Our target was a BPTI/Kunitz inhibitor domain-containing protein from fruit flies of the melanogaster group.

Target sequence: MKVYILIWTILALTADINGLVCNLEPFVQGSCLELTDLYSYVEYKNDCVYWQGCLLNGNHFSKKEECEDMCKQ

Starting nanobody: QWQLVESGGGLVQAGGSLRLSCTASGFTDDIYGMGWYRQTAGNEREWVAFINHDDRTQYADSVKGRFTISRDNAKNTVYLQMNSLKPEDTAVYYCAAIAITRRGGELEFHRYWGQGTPVTVSS

The two are predicted to dock like this:
């Protein structure tokens, strides 16, 4: 009983966090010295868009598959 | 053929203000947003400000509270209002248009650059 509730709570929190990331502003710029190959989810395209930018927290993925698995509908 | 036309640069005293403008035309791709970068001699281009197609804005920490990016209703012109200018704001300012293009079956964010407009802030 409690193990199922904990697993359910963890899954629900993970789903909420993942959904929040996909709705965060894509292509957040930054002031890094070296640009990184990234993917960001663009809602109105329903696709993950390649770009070079600063690796920050948020709607930024280092691999296309991660972005697609998390955000693409 | 696409164009980015910048204007508004010049010489100004420290503490003064300038307003830069940039008009985009001839783009066939979906324009996601527009922004401003700046560059000093011997250094890489530094991001300054960005506005997306939903009018959401981003600013570099060094200009927050002093610079304001905006666009007009036509959505092809952006402005950079630069207030409380400092000598360290001296640079060539480049307009950038950010488009999402399809290349090789993938969507790619691409930056297109203007030719730059010089800004000099004297003490």
């Amino acid at each position: 009983m409690k193990v199922y509730i904990l697993i359910w709570t963890i899954l629900a929190l993970t789903a909420d966090i993942n959904g929040l990331v996909c709705n965060l502003e894509p292509f957040v710029q930054g002031s890094c010295l070296e640009l990184t190959d990234l993917y960001s989810y663009v809602e109105y395209k329903n696709d993950c868009v390649y770009w070079q930018g600063c690796l920050l927290n948020g709607n930024h993925f280092s691999k296309k598959e991660e972005c697609e698995d998390m955000c693409k509908q | 053929q696409w164009q980015l036309v910048e204007s508004g640069g010049g010489l100004v005293q420290a503490g003064g203000s300038l307003r830069l403008s940039c008009t985009a035309s001839g783009f066939t791709d979906d324009i996601y947003g527009m922004g401003w970068y700046r560059q000093t001699a011997g250094n890489e281009r530094e991001w300054v400000a960005f506005i997306n197609h939903d009018d959401r804005t981003q600013y570099a920490d060094s200009v927050k509270g002093r610079f304001t990016i905006s666009r007009d209703n036509a959505k092809n012109t952006v402005y950079l209002q630069m207030n409380s200018l400092k000598p360290e704001d001296t640079a060539v300012y480049y307009c950038a248009a950010i488009a999402i293009t399809r290349r090789g079956g993938e969507l790619e964010f691409h930056r297109y650059w203007g030719q730059g407009t010089p800004v000099t802030v004297s003490s």

The target's site comprised a loop from E25 to S31, a helical turn bearing Y44 and K45, and a strand from D47 to Q52, with L35, Y39 and K64 nearby. Numbering runs sequentially along each chain, without an antibody scheme. Nobody measured binding: every structure and outcome here was computed. A script chose the nanobody mutations, and each candidate was built on and compared with the incumbent, the best design so far.

## Candidate 1: D30E

We began in CDR1, where D30E lengthened an aspartate that hydrogen-bonded to target Y44 and formed a salt bridge with target K45. The candidate scored level with the incumbent, which stayed. Glutamate kept both bonds, suggesting room for either acid.

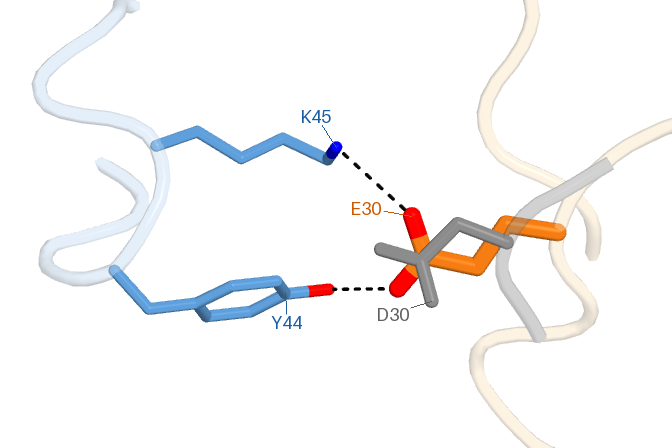
D30E beside target Y44 and K45, with the old side chain gray, the new one orange and target residues blue. Each close-up shows one of several predicted models, with close polar atoms joined by dashes; the text goes by what most predictions agree on, which may be fewer bonds.

## Candidate 2: L107K

In CDR3, L107K replaced a leucine that lay against target K45, D47 and V49 and paired backbones with target Y50. This was expected to hurt. No reliable pose emerged, but a positive charge may sit poorly between the target's valine and lysine.

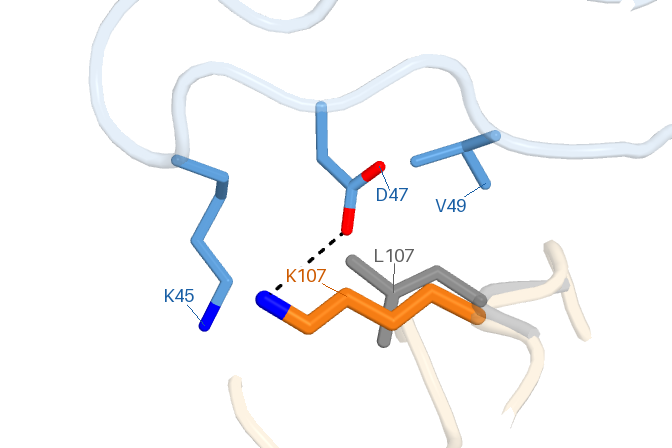
L107K with target K45, D47 and V49.

## Candidate 3: Y32V and E108D

Y32V removed a CDR1 tyrosine that hydrogen-bonded to target E25 and touched target P26, F27 and Y44. E108D shortened a CDR3 residue resting on target Y50. The pair scored below the incumbent. Its placement was uncertain, and either mutation could have been responsible.

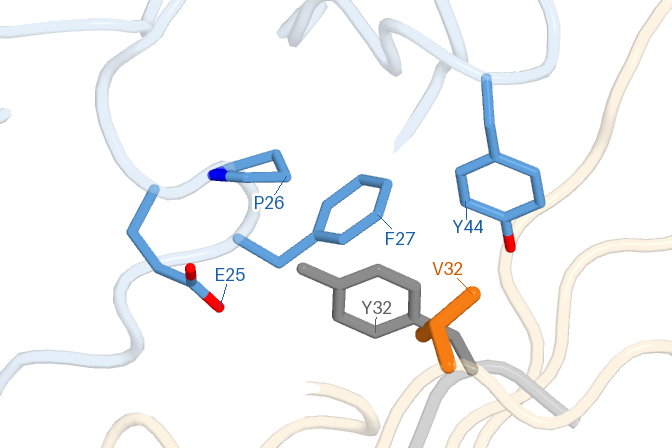
Y32V with target E25, P26, F27 and Y44.

## Candidate 4: Y32I and F50V

Y32I replaced that same tyrosine, while F50V shrank a CDR2 ring lying against target Q29. Together they were predicted to destabilize the complex greatly. There was no dependable pose to inspect, though losing two rings plausibly left the target's loop poorly covered.

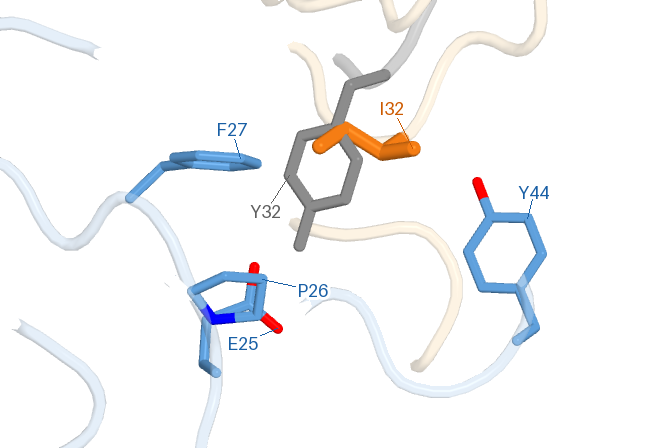
Y32I near target E25, P26, F27 and Y44.

## Candidate 5: I98F and E108R

Within CDR3, I98F enlarged a residue with no lasting target contact, and E108R reversed the charge beside target Y50. This candidate scored above the incumbent, and both mutations were carried forward. R108 still leaned on that tyrosine and F98 gained no steady partner, so the contacts did not explain the improvement.

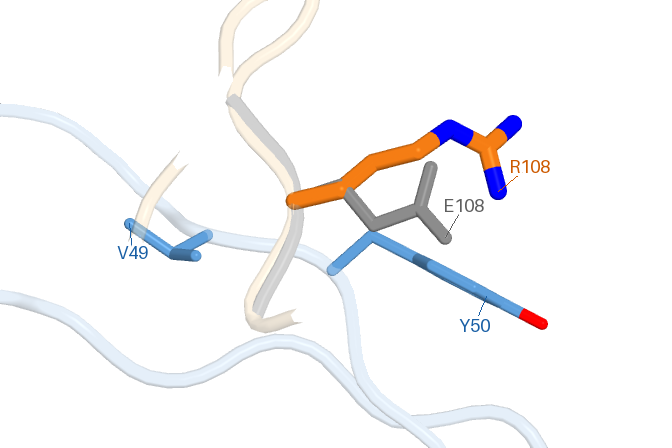
E108R beside target V49 and Y50.

## Candidate 6: Q58E

Q58E put a charge on a CDR2 glutamine that touched target V28 and hydrogen-bonded to the backbone of target Q29. It was expected to hurt badly, and the pose became uncertain. Glutamine can donate a hydrogen bond where glutamate cannot, which may have mattered, as might repulsion from target E25.

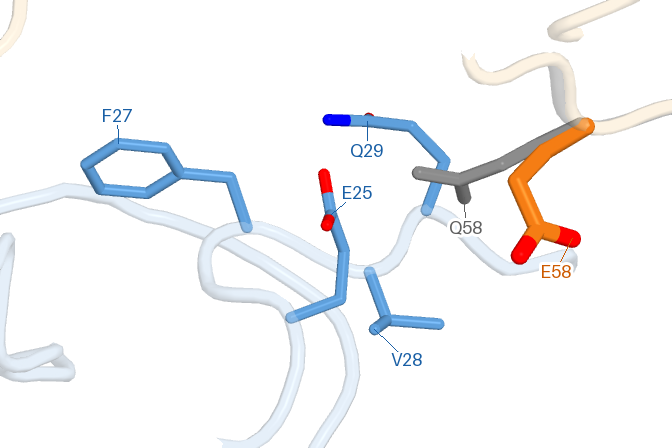
Q58E laid onto the earlier design's pose, with target E25, F27, V28 and Q29.

## Candidate 7: I100V

I100V trimmed one carbon from a CDR3 residue nestled against target V42, K45 and V49. The result scored below the incumbent. Valine no longer reached target V42, and binder D30 lost its hydrogen bond to target Y44. Perhaps this patch needed the larger side chain.

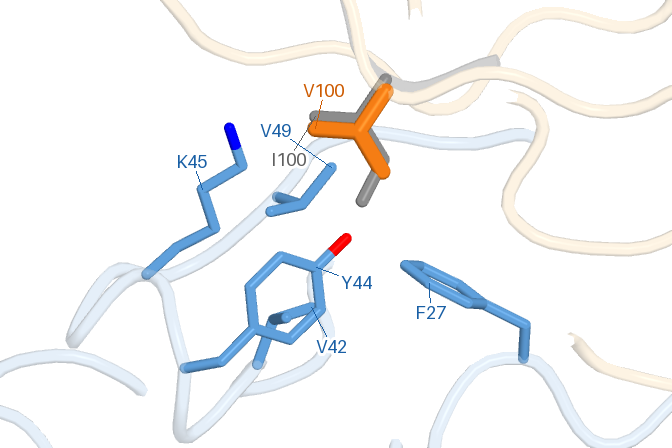
I100V among target F27, V42, Y44, K45 and V49.

## Candidate 8: D30N and Y32R

D30N neutralized the acid bonded to target Y44 and K45, and Y32R replaced the ring spanning target E25, P26, F27 and Y44. A large destabilization was predicted. With no trustworthy pose, we could only suspect the missing charge, the missing ring or both.

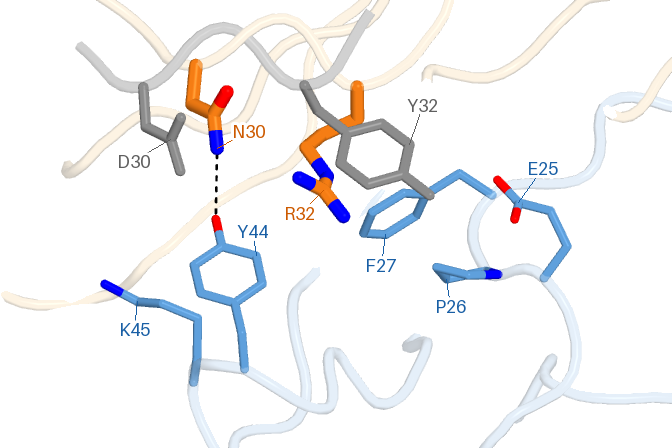
Y32R and D30N with target E25, P26, F27, Y44 and K45.

## Candidate 9: D30E and Y32R

At the same two contacts, Y32R now came with D30E, which preserved the negative charge. This scored far below the incumbent, again without a settled pose. Since D30E alone had been tolerated, arginine was the likelier culprit, even with the acidic target E25 available nearby.

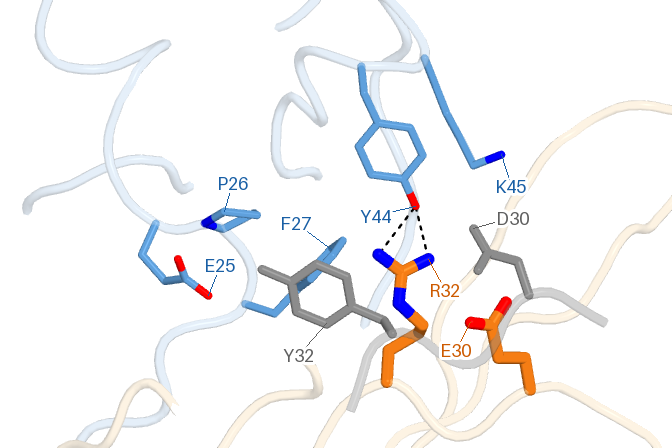
Y32R and D30E with target E25, P26, F27, Y44 and K45.

## Candidate 10: D30W and N52K

D30W replaced the partner of target Y44 and K45, while N52K changed a CDR2 residue hydrogen-bonded to target E25. The combination was expected to hurt. K52 formed a salt bridge with that glutamate, but W30 merely grazed target Y44, from which binder Y32 and H53 also withdrew. The new bridge apparently could not offset the losses.

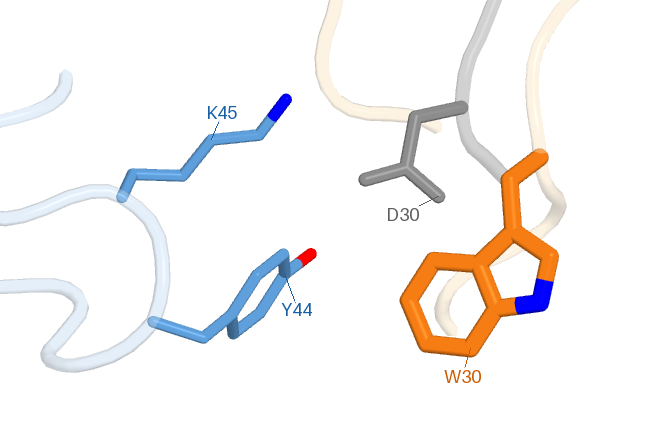
D30W beside target Y44 and K45.

## Candidate 11: Y32L and L107W

Y32L exchanged the tyrosine bonded to target E25, and L107W enlarged the leucine over target K45, D47 and V49. The prediction was a less stable complex. L32 touched target F27 and Y44 but lacked the hydrogen bond, and W107 kept its packing but lost the backbone pairing with target Y50. Packing alone, it seemed, was insufficient.

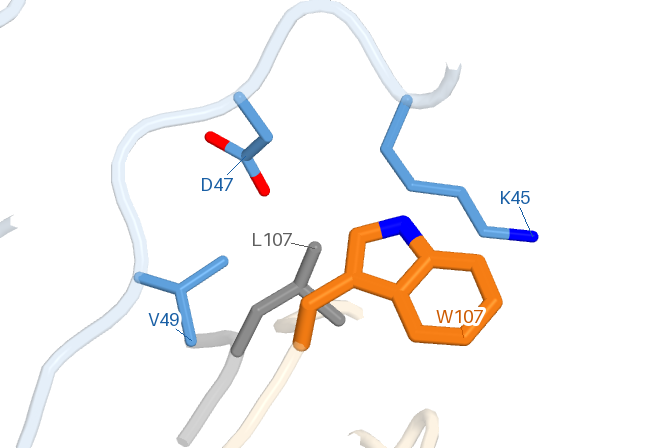
L107W against target K45, D47 and V49.

## Candidate 12: I100L and R108E

I100L reshaped the side chain against target V42, K45 and V49, and R108E restored the original glutamate beside target Y50. The outcome was roughly a tie, so the incumbent remained. L100 now touched target F27 and K45. Binder R102 gained a salt bridge to target D47 while binder R56 lost one to target E25, possibly an even trade.

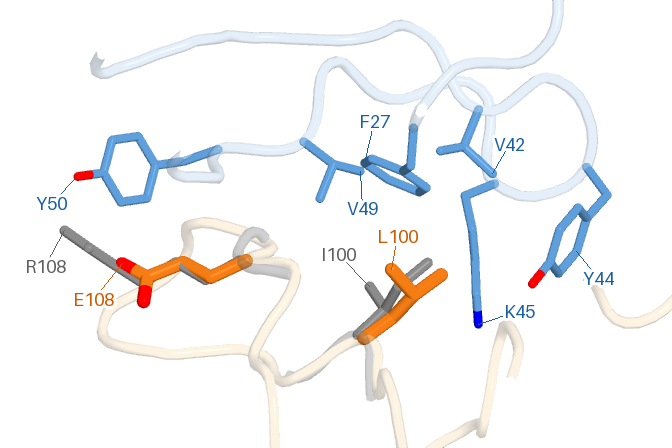
I100L and R108E with target F27, V42, Y44, K45, V49 and Y50.

## Candidate 13: Q58R and L107I

Q58R altered the contact with target V28 and Q29, and L107I changed the residue paired with the backbone of target Y50. They scored far below the incumbent and gave no clear pose. Arginine may have fitted the loop poorly, or isoleucine's branch may have crowded the strand.

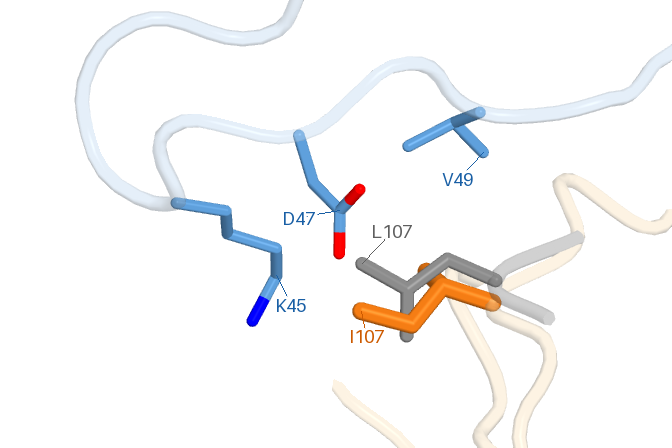
L107I with target K45, D47 and V49.

## Candidate 14: D30E and I100L

Two familiar mutations met here: D30E, facing target Y44 and K45, and I100L, at the contact with target V42, K45 and V49. They were predicted to stabilize the complex, and both entered the incumbent. E30 kept its bonds and added packing against target Y44, while L100 touched target F27 and K45. Binder R102 bridged to target D47, and binder E106 reached target Y50. These small adjustments may have added up, though neither mutation could take sole credit.

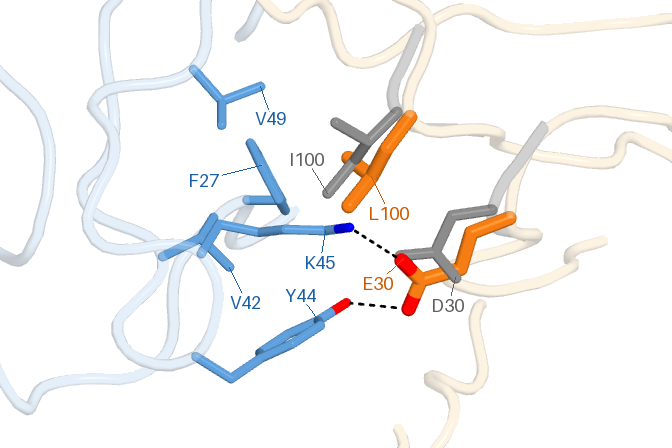
I100L and D30E with target F27, V42, Y44, K45 and V49.

## Candidate 15: R108F

R108F substituted an aromatic ring for the arginine resting on target Y50. It was expected to hurt. Phenylalanine kept that contact, while binder E106 left the tyrosine for a salt bridge with target K64. The cause was unclear, but this position may prefer a polar side chain.

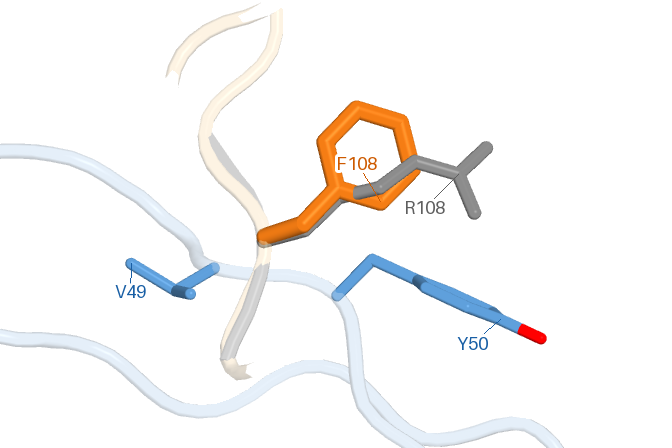
R108F beside target V49 and Y50.

## Candidate 16: E30Y and R102H

E30Y replaced the acid holding target Y44 and K45, and R102H replaced the CDR3 partner of target D47. The candidate scored far below the incumbent. Y30 only brushed target Y44, and H102 found no steady contact. Losing both salt bridges was the probable cause.

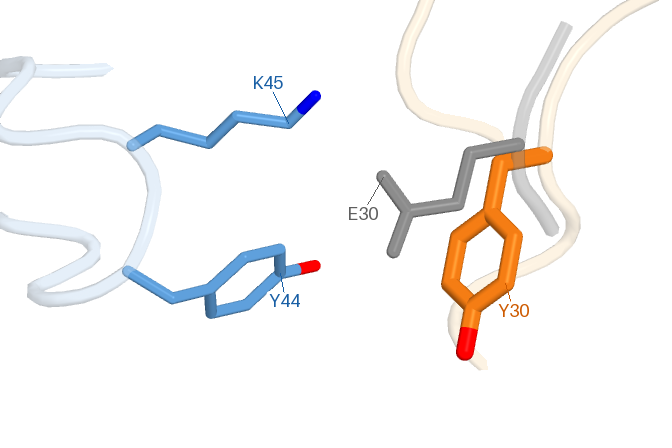
E30Y near target Y44 and K45.

## Candidate 17: F109L

F109L shrank a CDR3 residue that lay against target F27 and W51 and paired backbones with target Y50. This was expected to help, and it was kept. Leucine preserved all those contacts. Binder R111 gained a hydrogen bond to the backbone of target Q52, although binder L100 lost its packing. The smaller side chain may have let CDR3 settle better along the strand.

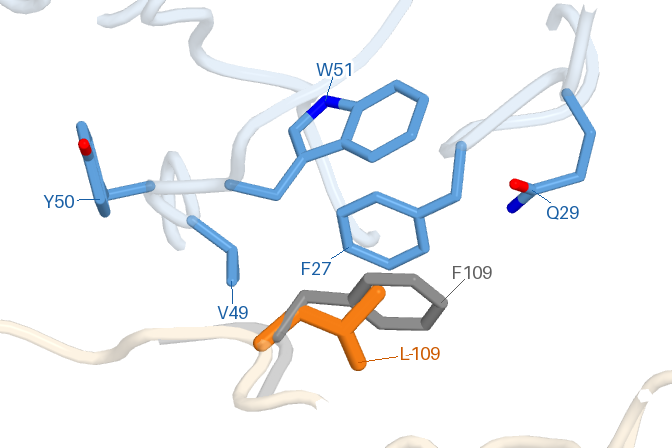
F109L among target F27, Q29, V49, Y50 and W51.

## Candidate 18: R56L and R111K

R56L replaced a CDR2 arginine salt-bridged to target E25, and R111K replaced the one bonded to target Q52. Little change was predicted, and the incumbent stood. L56 and K111 only skimmed target E25 and L35, respectively, suggesting that both lost bonds were dispensable.

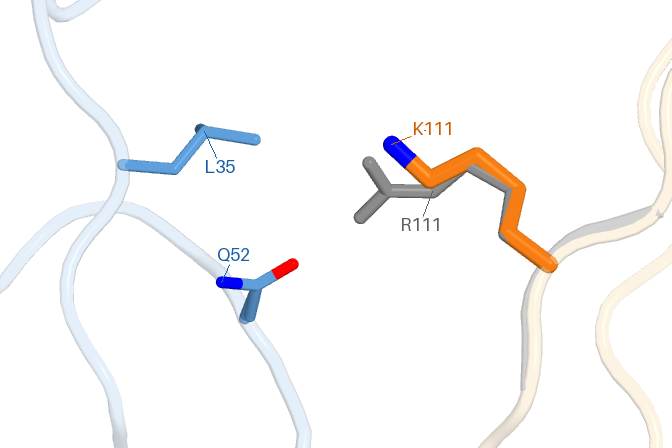
R111K with target L35 and Q52.

## Candidate 19: Y32L and L109W

Y32L changed the tyrosine contacting target E25 and F27, while L109W enlarged the leucine against target F27 and W51. The pair was predicted to destabilize the complex severely. W109 kept its contacts, but L32 made only a glancing one with target Y44, against which binder E30 and H53 no longer packed. The lost tyrosine was again a suspect, as was tryptophan's bulk.

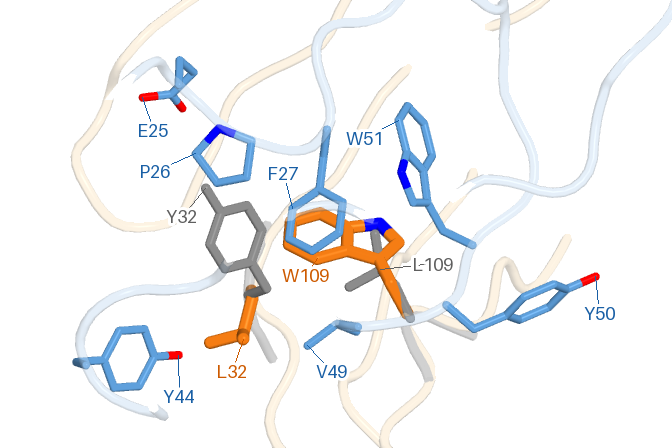
L109W and Y32L with target E25, P26, F27, Y44, V49, Y50 and W51.

## What the predictions favored

The best design was candidate 17, which carried D30E, I98F, I100L, E108R and F109L. It scored far above the start, with a confidently modelled interface.

Final nanobody: QWQLVESGGGLVQAGGSLRLSCTASGFTDEIYGMGWYRQTAGNEREWVAFINHDDRTQYADSVKGRFTISRDNAKNTVYLQMNSLKPEDTAVYYCAAFALTRRGGELRLHRYWGQGTPVTVSS

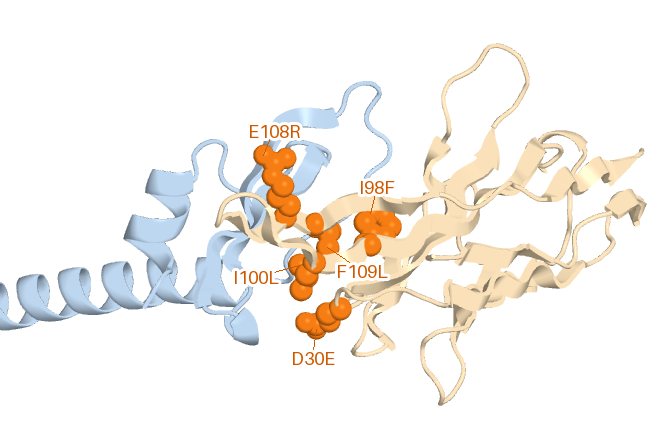
The final complex, with the target pale blue, the binder pale orange and side chains that differ from the start as orange spheres.

So what did this target want? Along its strand, the predictions favored leucines at binder positions 107 and 109, providing hydrophobic packing and backbone bonds to target Y50. Between them, arginine did better than phenylalanine. They also favored complementary charges: an acid at binder position 30 for target K45, and probably arginine at 102 for target D47.

Against the target's loop, they favored a neutral glutamine at binder position 58 and tyrosine at 32, which offered both a ring and a hydrogen bond. Every candidate lacking that tyrosine scored lower, although each carried a second mutation. The predictions argued against charge at binder position 58, lysine at 107, valine at 100 and large aromatic rings at 30.